# Nanobody variants against a DUF2283 protein

The target is a bacterial DUF2283 domain-containing protein.

Target sequence: MKFTYDPEADAAYFRLSKTRPQAAVEVREGVILHVTEHDKIVGIEILDAKSRLPIPALMKSPVADGAHSH

Starting nanobody, numbered sequentially along the chain: QVQLVESGGGLVQAGGSLRLSCAASGRYSSRYNFGWYRQAPGKQRELVAAINRRGGTVYGDFVKGRFTISRGNAKNTVYLQMNSLSVEDTAVYYCAAVPSALFDVEELLYAPFQYWGQGTQVTVSS

The two are predicted to dock like this:
């Protein structure tokens, strides 16, 4: 999972998969799901992100692309 | 929550011009990507033009430079300037929107649009 923030749009994006989205569907005002042809959720876009999310903390937190094995 | 209202359709002679307008409502409408689609009787709905939040544009192949999509300064109004109209351009024209602020203009060629207007009739007489 990777996190990005676009300050011009005030949009946060949580990438849940490396698969490219085929559609964007707004499910609540300012909450947009990026989906594939088979309705798999590959990303979540949040508008007004600065007022809704801890953007500084998310930008500083490393979001791991893989799991640590033990 | 989001409403799209088209205007500017009507009857025009071949070779003439029309300008279509679309007004979008909703809290985030100025950040949406917009498109114009058309549907002639007995045909599938087809993309005419699309414009992203930053003003990038794409056109359907049949447009061949005759039409121009644009946005108003407030970014929640979208226009389609149609020049050199022919009988084959007769259709219902729909304004549509994709809600993502993050889509590139090329993604609009293939993305399903979520919000749709009621359509405005364009009729081109020979």
């Amino acid at each position: 999972m990777k996190f990005t923030y676009d300050p011009e749009a005030d949009a946060a994006y949580f990438r849940l998969s490396k698969t490219r989205p085929q559609a964007a569907v707004e499910v609540r005002e300012g909450v947009i799901l990026h989906v594939t042809e088979h309705d798999k959720i590959v990303g979540i876009e949040i508008l007004d992100a600065k007022s809704r999310l801890p953007i500084p903390a998310l930008m500083k937190s490393p979001v791991a692309d893989g799991a640590h094995s033990h | 929550q989001v409403q799209l209202v088209e205007s500017g359709g009507g009857l025009v002679q071949a070779g003439g011009s029309l300008r279509l307008s679309c007004a979008a409502s909703g809290r985030y409408s100025s950040r949406y990507n917009f498109g114009w689609y058309r549907q002639a009787p007995g045909k599938q709905r087809e993309l005419v033009a699309a414009i992203n939040r930053r003003g990038g544009t794409v056109y359907g192949d049949f447009v061949k430079g005759r039409f121009t999509i644009s946005r108003g300064n407030a970014k929640n109004t979208v226009y389609l300037q149609m020049n050199s109209l022919s009988v084959e351009d007769t259709a219902v024209y729909y304004c549509a929107a994709v809600p993502s602020a993050l889509f590139d203009v090329e993604e609009l060629l293939y993305a399903p649009f979520q919000y749709w207007g009621q359509g405005t009739q364009v009729t081109v007489s020979s």

All the structures and outcomes we discuss are computed, and none has been confirmed by experiment.

## Trial 1: leucine in place of Ala111

With the starting design as the baseline, leucine in place of Ala111 raises predicted affinity. In the binder's CDR3 loop, alanine only grazes target Gln22, whereas leucine rests against it. The longer side chain probably buries more surface, although binder Phe103 loses contact with target Ala23. This becomes the running best.

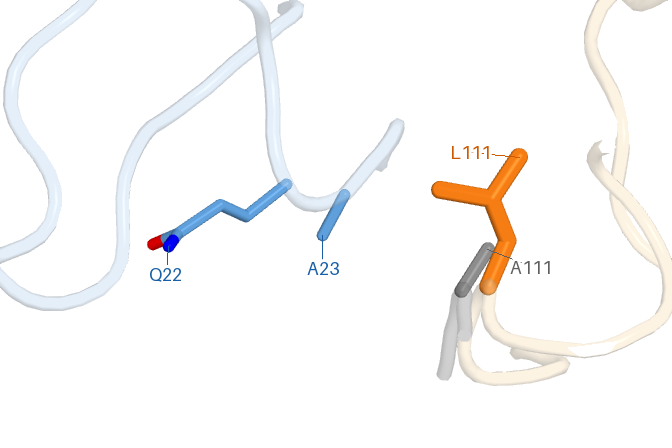
Leucine in place of Ala111 near target Gln22 and Ala23, with the old side chain gray, the new one orange and target residues blue. Throughout, dashed lines are the polar contacts of just the one model drawn; the text follows the consensus of the predictions, so the two can differ.

## Trial 2: phenylalanine in place of Tyr28, histidine in place of Ala101

Following these two mutations, the modelled complex is about equally stable. In CDR1, Phe28 preserves the ring's contacts but, lacking a hydroxyl, loses hydrogen bonds to target Asp48 and Arg52. In CDR3, His101 meets target Ala9 and bonds to Glu45, while the binder's CDR2 loses contacts with target Asp6 and Ala9. Gains and losses may cancel, and we keep neither mutation.

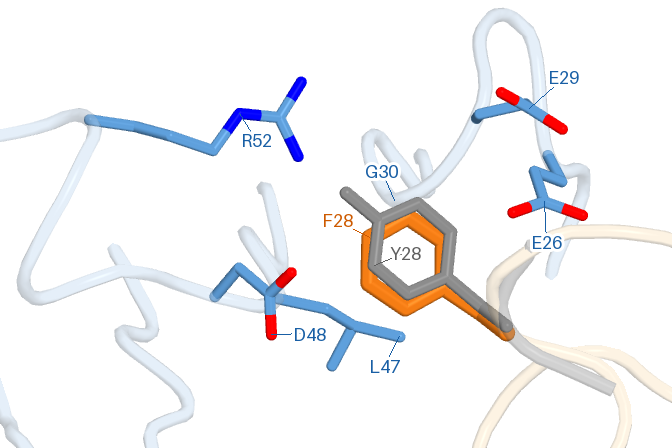
Phenylalanine in place of Tyr28, beside target Glu29, Gly30, Leu47, Asp48 and Arg52.

## Trial 3: lysine in place of Tyr115

Lysine in place of Tyr115 yields a binder predicted to grip less firmly than the running best. This CDR3 tyrosine hydrogen-bonds to target Glu26. Despite its complementary charge, lysine finds no lasting partner, and binder Gln114 stops leaning on that glutamate. Tyrosine stays.

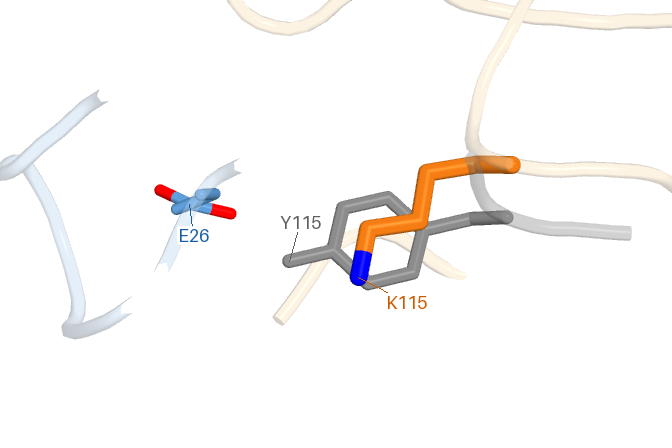
Lysine in place of Tyr115, with target Glu26.

## Trial 4: tyrosine in place of Arg27, threonine in place of Pro99

The bottom line on this pair is much poorer predicted binding. Beforehand, CDR1's Arg27 skims target Glu29 and Asp48, and CDR3's Pro99 sits against target Glu26 and Ile32. The variant cannot be placed reliably, so we have no new contacts to read. Losing proline's rigidity could matter, but we cannot separate the mutations, and both are dropped.

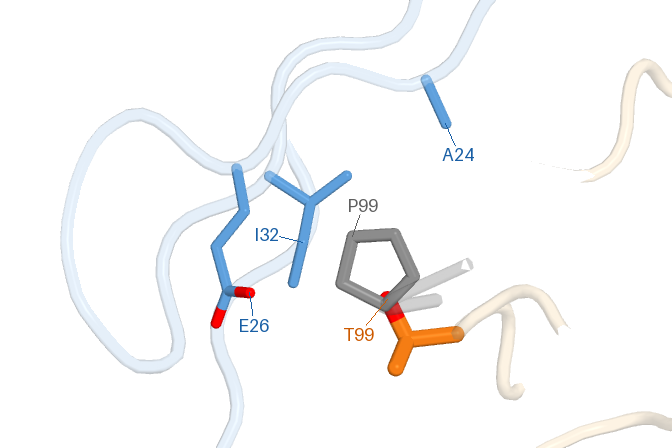
Threonine in place of Pro99, near target Ala24, Glu26 and Ile32.

## Trial 5: tryptophan in place of Ala101

Against the running best, tryptophan in place of Ala101 keeps predicted affinity near baseline. Alanine's backbone hydrogen bond to target Glu45 gives way to a glancing contact, and CDR2 again loses contacts with target Asp6 and Ala9. The contacts do not explain why this costs so little. We retain alanine.

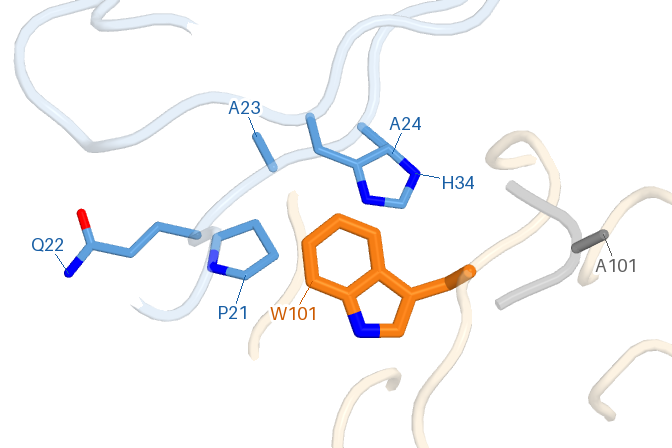
Tryptophan in place of Ala101, with the old binder laid onto the new pose, and target Pro21 to Ala24 and His34.

## Trial 6: lysine in place of Arg31

With lysine in place of Arg31, the complex is predicted to be more stable. This CDR1 position trades a salt bridge with target Asp48 for a hydrogen bond to the backbone of target Ala9. The charge is unchanged, so the slimmer side chain may simply fit better. Lys31 joins the running best.

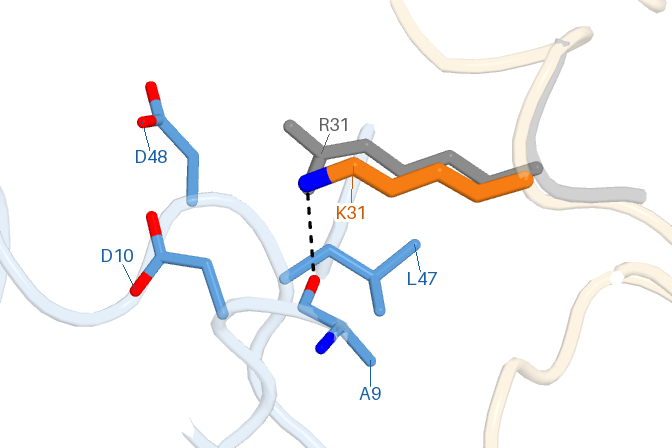
Lysine in place of Arg31, among target Ala9, Asp10, Leu47 and Asp48.

## Trial 7: aspartate in place of Ser100

Aspartate in place of Ser100 gives a binder expected to grip far less firmly. The CDR3 serine hydrogen-bonds to target Glu45, whereas aspartate hardly engages Glu45 or nearby His34. The binder shifts, making new contacts through Gln1 and CDR1 but losing others through CDR2 and Ala101. Repulsion between the two carboxylates is a likely cause, and serine stays.

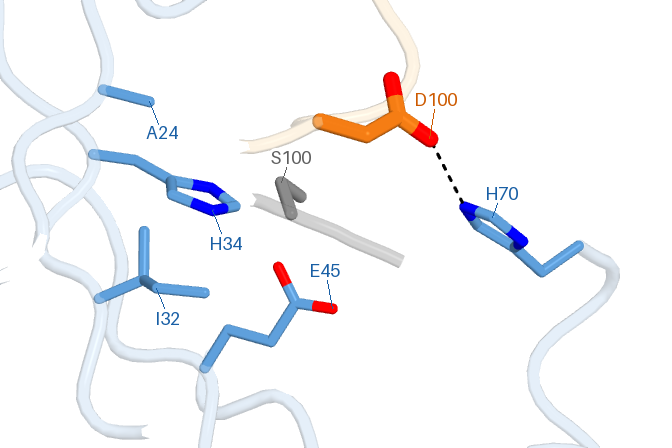
Aspartate in place of Ser100, near target Ile32, His34 and Glu45.

## Trial 8: tyrosine in place of Arg53

The upshot of tyrosine in place of Arg53 is essentially unchanged predicted binding. In CDR2, arginine forms a salt bridge with target Glu8 and lies against Ala9. Tyrosine keeps the latter contact and hydrogen-bonds to the glutamate's backbone, apparently a fair exchange. The running best keeps arginine.

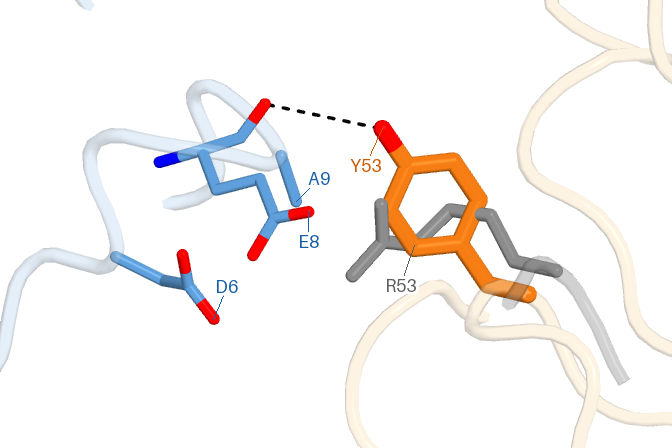
Tyrosine in place of Arg53, with target Asp6, Glu8 and Ala9.

## Trial 9: histidine in place of Tyr115

Relative to the running best, histidine in place of Tyr115 lowers computed affinity. The hydrogen bond to target Glu26 dwindles to a faint touch. Since neither a shorter ring nor flexible lysine substitutes, tyrosine probably holds its donor at a suitable distance. We keep it.

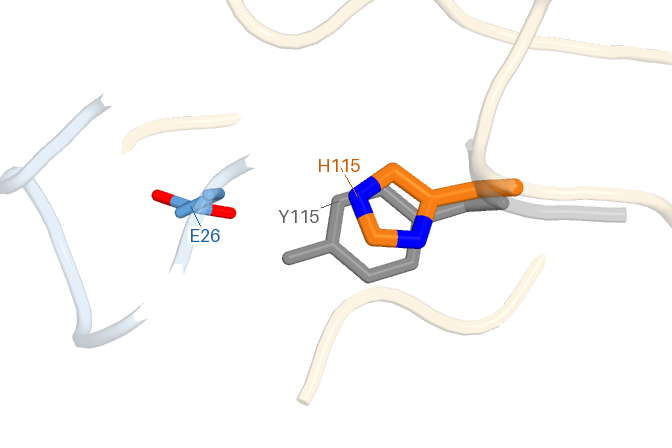
Histidine in place of Tyr115, with target Glu26.

## Trial 10: isoleucine in place of Lys31, arginine in place of Tyr110

Following these mutations, the modelled complex is more stable. Binder position 31 gives up its bond to target Ala9 for a hydrophobic contact with Leu47. In CDR3, Tyr110 has no consistent partner, but arginine hydrogen-bonds to the backbone of target Pro21 and lies along target Arg20, despite their like charges.

Elsewhere, binder Gln1 gains a backbone hydrogen bond to target Glu26, and binder Arg27 approaches the similarly charged target Arg52. This trial alone cannot divide the credit, and both mutations enter the running best.

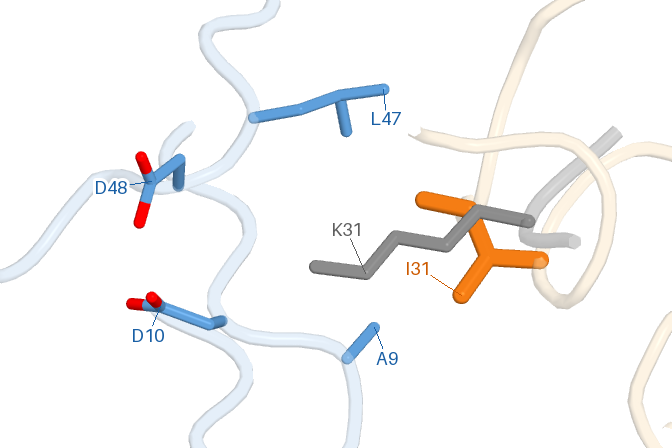
Isoleucine in place of Lys31, among target Ala9, Asp10, Leu47 and Asp48.

## Trial 11: tyrosine in place of Ser100, histidine in place of Phe103

This CDR3 pair yields a binder predicted to hold the target much less firmly. Tyr100 presses against target Ala24 and His34 but forfeits serine's bond to Glu45. Binder Phe103 covers target Pro21, Ala24 and His34, whereas histidine makes no persistent contact. The tyrosine may crowd that patch, though either mutation could be responsible. Neither is kept.

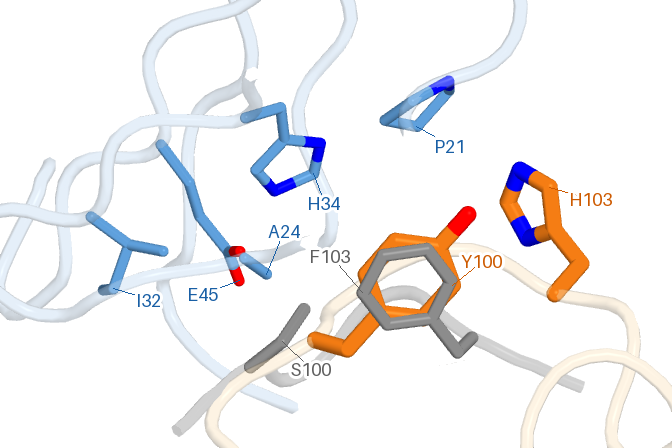
Tyrosine in place of Ser100 and histidine in place of Phe103, with target Pro21, Ala24, His34 and Glu45.

## Trial 12: glycine in place of Ser100, arginine in place of Leu111

The bottom line here is poorer predicted binding. Arg111 still meets target Gln22, as leucine does, but glycine has no hydroxyl to offer target Glu45. Binder Leu102 and Phe103 also lose contacts, which suggests a loosened CDR3 without telling us which mutation is responsible. We drop both.

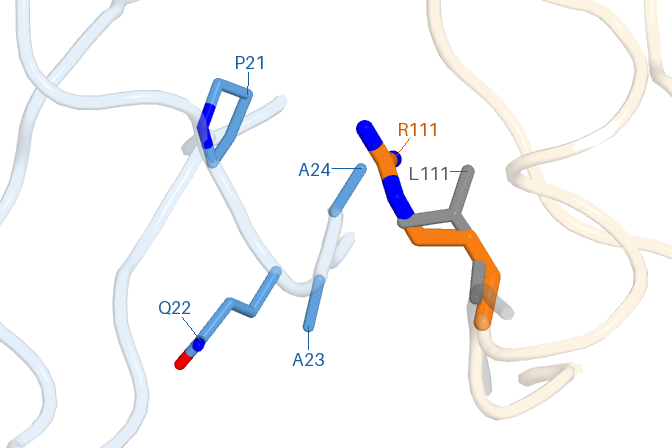
Arginine in place of Leu111, alongside target Pro21, Gln22, Ala23 and Ala24.

## Trial 13: histidine in place of Ala101, tyrosine in place of Arg110

With the running best as the baseline, this pair sharply lowers predicted affinity. His101 retains the backbone bond to target Glu45 and adds contacts with target Asp6, Ala9, Ala11 and Glu45. However, Tyr110 abandons target Arg20 and Pro21, binder Leu102 leaves target Glu45, and binder Phe103 leaves target Pro21. Histidine's extra contacts evidently do not compensate, and neither mutation goes forward.

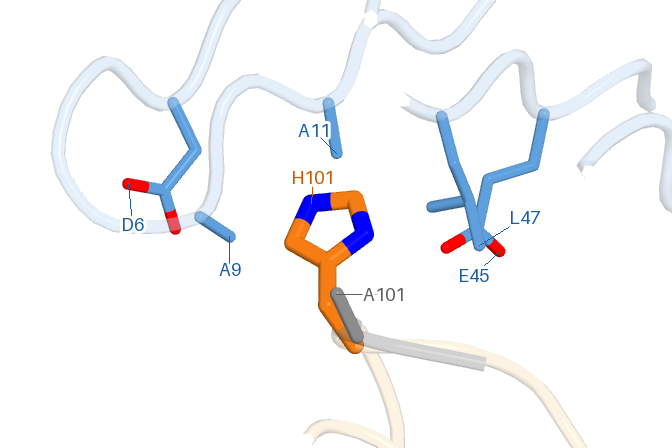
Histidine in place of Ala101, near target Asp6, Ala9, Ala11 and Glu45.

## Trial 14: tryptophan in place of Arg53

With tryptophan in place of Arg53, the computed complex is less stable. In the running best, this arginine forms salt bridges with target Asp6 and Glu8. Tryptophan lies against target Glu8 and Ala9, but a large neutral ring seems a poor match for this acidic patch. Arginine stays.

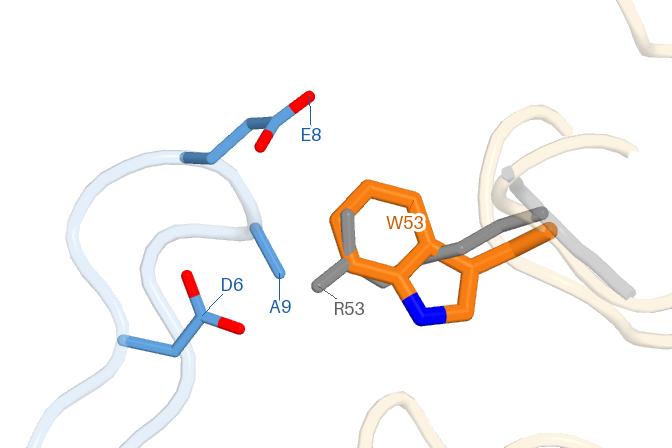
Tryptophan in place of Arg53, with target Asp6, Glu8 and Ala9.

## Trial 15: leucine in place of both Tyr28 and Arg110

The two leucines yield a binder expected to grip less firmly. Leu28 still touches target Glu29 and Leu47 but loses tyrosine's contacts with Gly30, Asp48 and Arg52. Leu110 merely brushes target Gln22, giving up Arg20 and Pro21, and binder Glu107 loses its salt bridge to target Arg20. Either site could account for the decline, and we keep neither mutation.

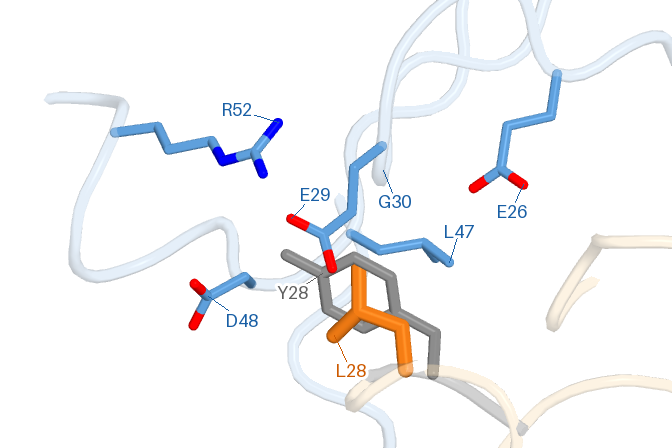
Leucine in place of Tyr28, beside target Glu29, Gly30, Leu47, Asp48 and Arg52.

## Trial 16: tyrosine in place of Phe103

For tyrosine in place of Phe103, the verdict is poorer predicted binding. Tyrosine gains a hydrogen bond to target His34 but no longer covers target Pro21 and Ala24. Accommodating the hydroxyl probably draws the ring off that nonpolar surface, and phenylalanine stays.

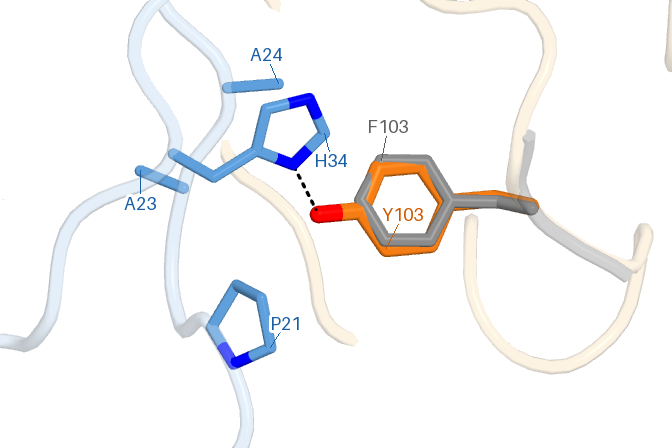
Tyrosine in place of Phe103, near target Pro21, Ala23, Ala24 and His34.

## Trial 17: tyrosine in place of Arg110

Compared with the running best, tyrosine in place of Arg110 lowers predicted affinity. The contact with target Arg20 and the bond to the backbone of target Pro21 disappear. This isolates a contribution from arginine, which we retain. The drop is smaller than in trial 13, suggesting that His101 adds a cost in that setting.

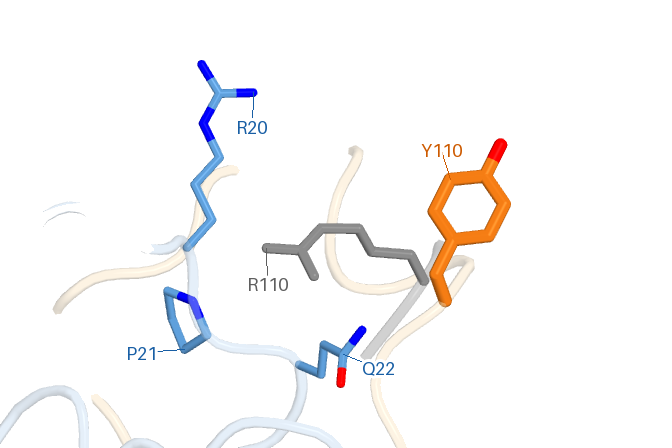
Tyrosine in place of Arg110, alongside target Arg20, Pro21 and Gln22.

## Isoleucine, arginine and leucine in place of Arg31, Tyr110 and Ala111

The overall best is the design from trial 10. Its interface is confidently modelled, and it is predicted to bind far better than the starting nanobody.

Final sequence: QVQLVESGGGLVQAGGSLRLSCAASGRYSSIYNFGWYRQAPGKQRELVAAINRRGGTVYGDFVKGRFTISRGNAKNTVYLQMNSLSVEDTAVYYCAAVPSALFDVEELLRLPFQYWGQGTQVTVSS

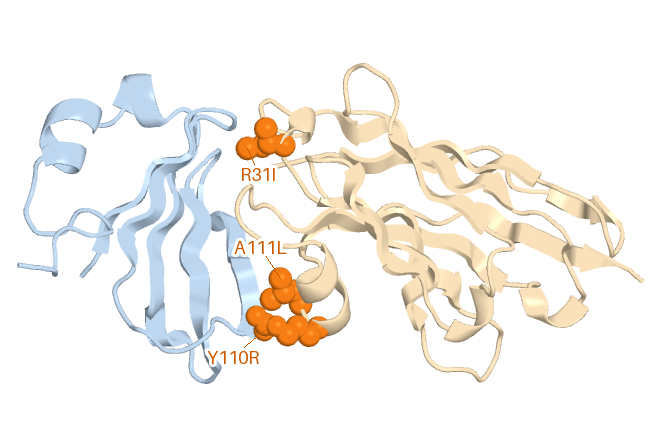
The whole final complex, with the target pale blue, the binder pale orange and side chains that differ from the start as orange spheres.

So what does this target want from a binder? In CDR3, the predictions favor well-placed hydroxyls facing glutamates on the target's strands: small Ser100 for target Glu45, and long, rigid Tyr115 for target Glu26. They also favor nonpolar Phe103 over target Pro21, Ala24 and His34, Leu111 against target Gln22, and Arg110 reaching the target's backbone at Pro21.

In CDR2, position 53 suits arginine and tolerates tyrosine. In CDR1, lysine outranks arginine at position 31, and the best design puts isoleucine against target Leu47, although that mutation is never tested alone. Binder Tyr28 and Pro99 seem worth retaining, on evidence from paired mutations only.

The predictions argue against an acid at binder position 100, tyrosine at 103, tryptophan at 53, and lysine or histidine at 115. Enlarging Ala101 brings no predicted gain, and every variant that replaces Ser100 fares worse.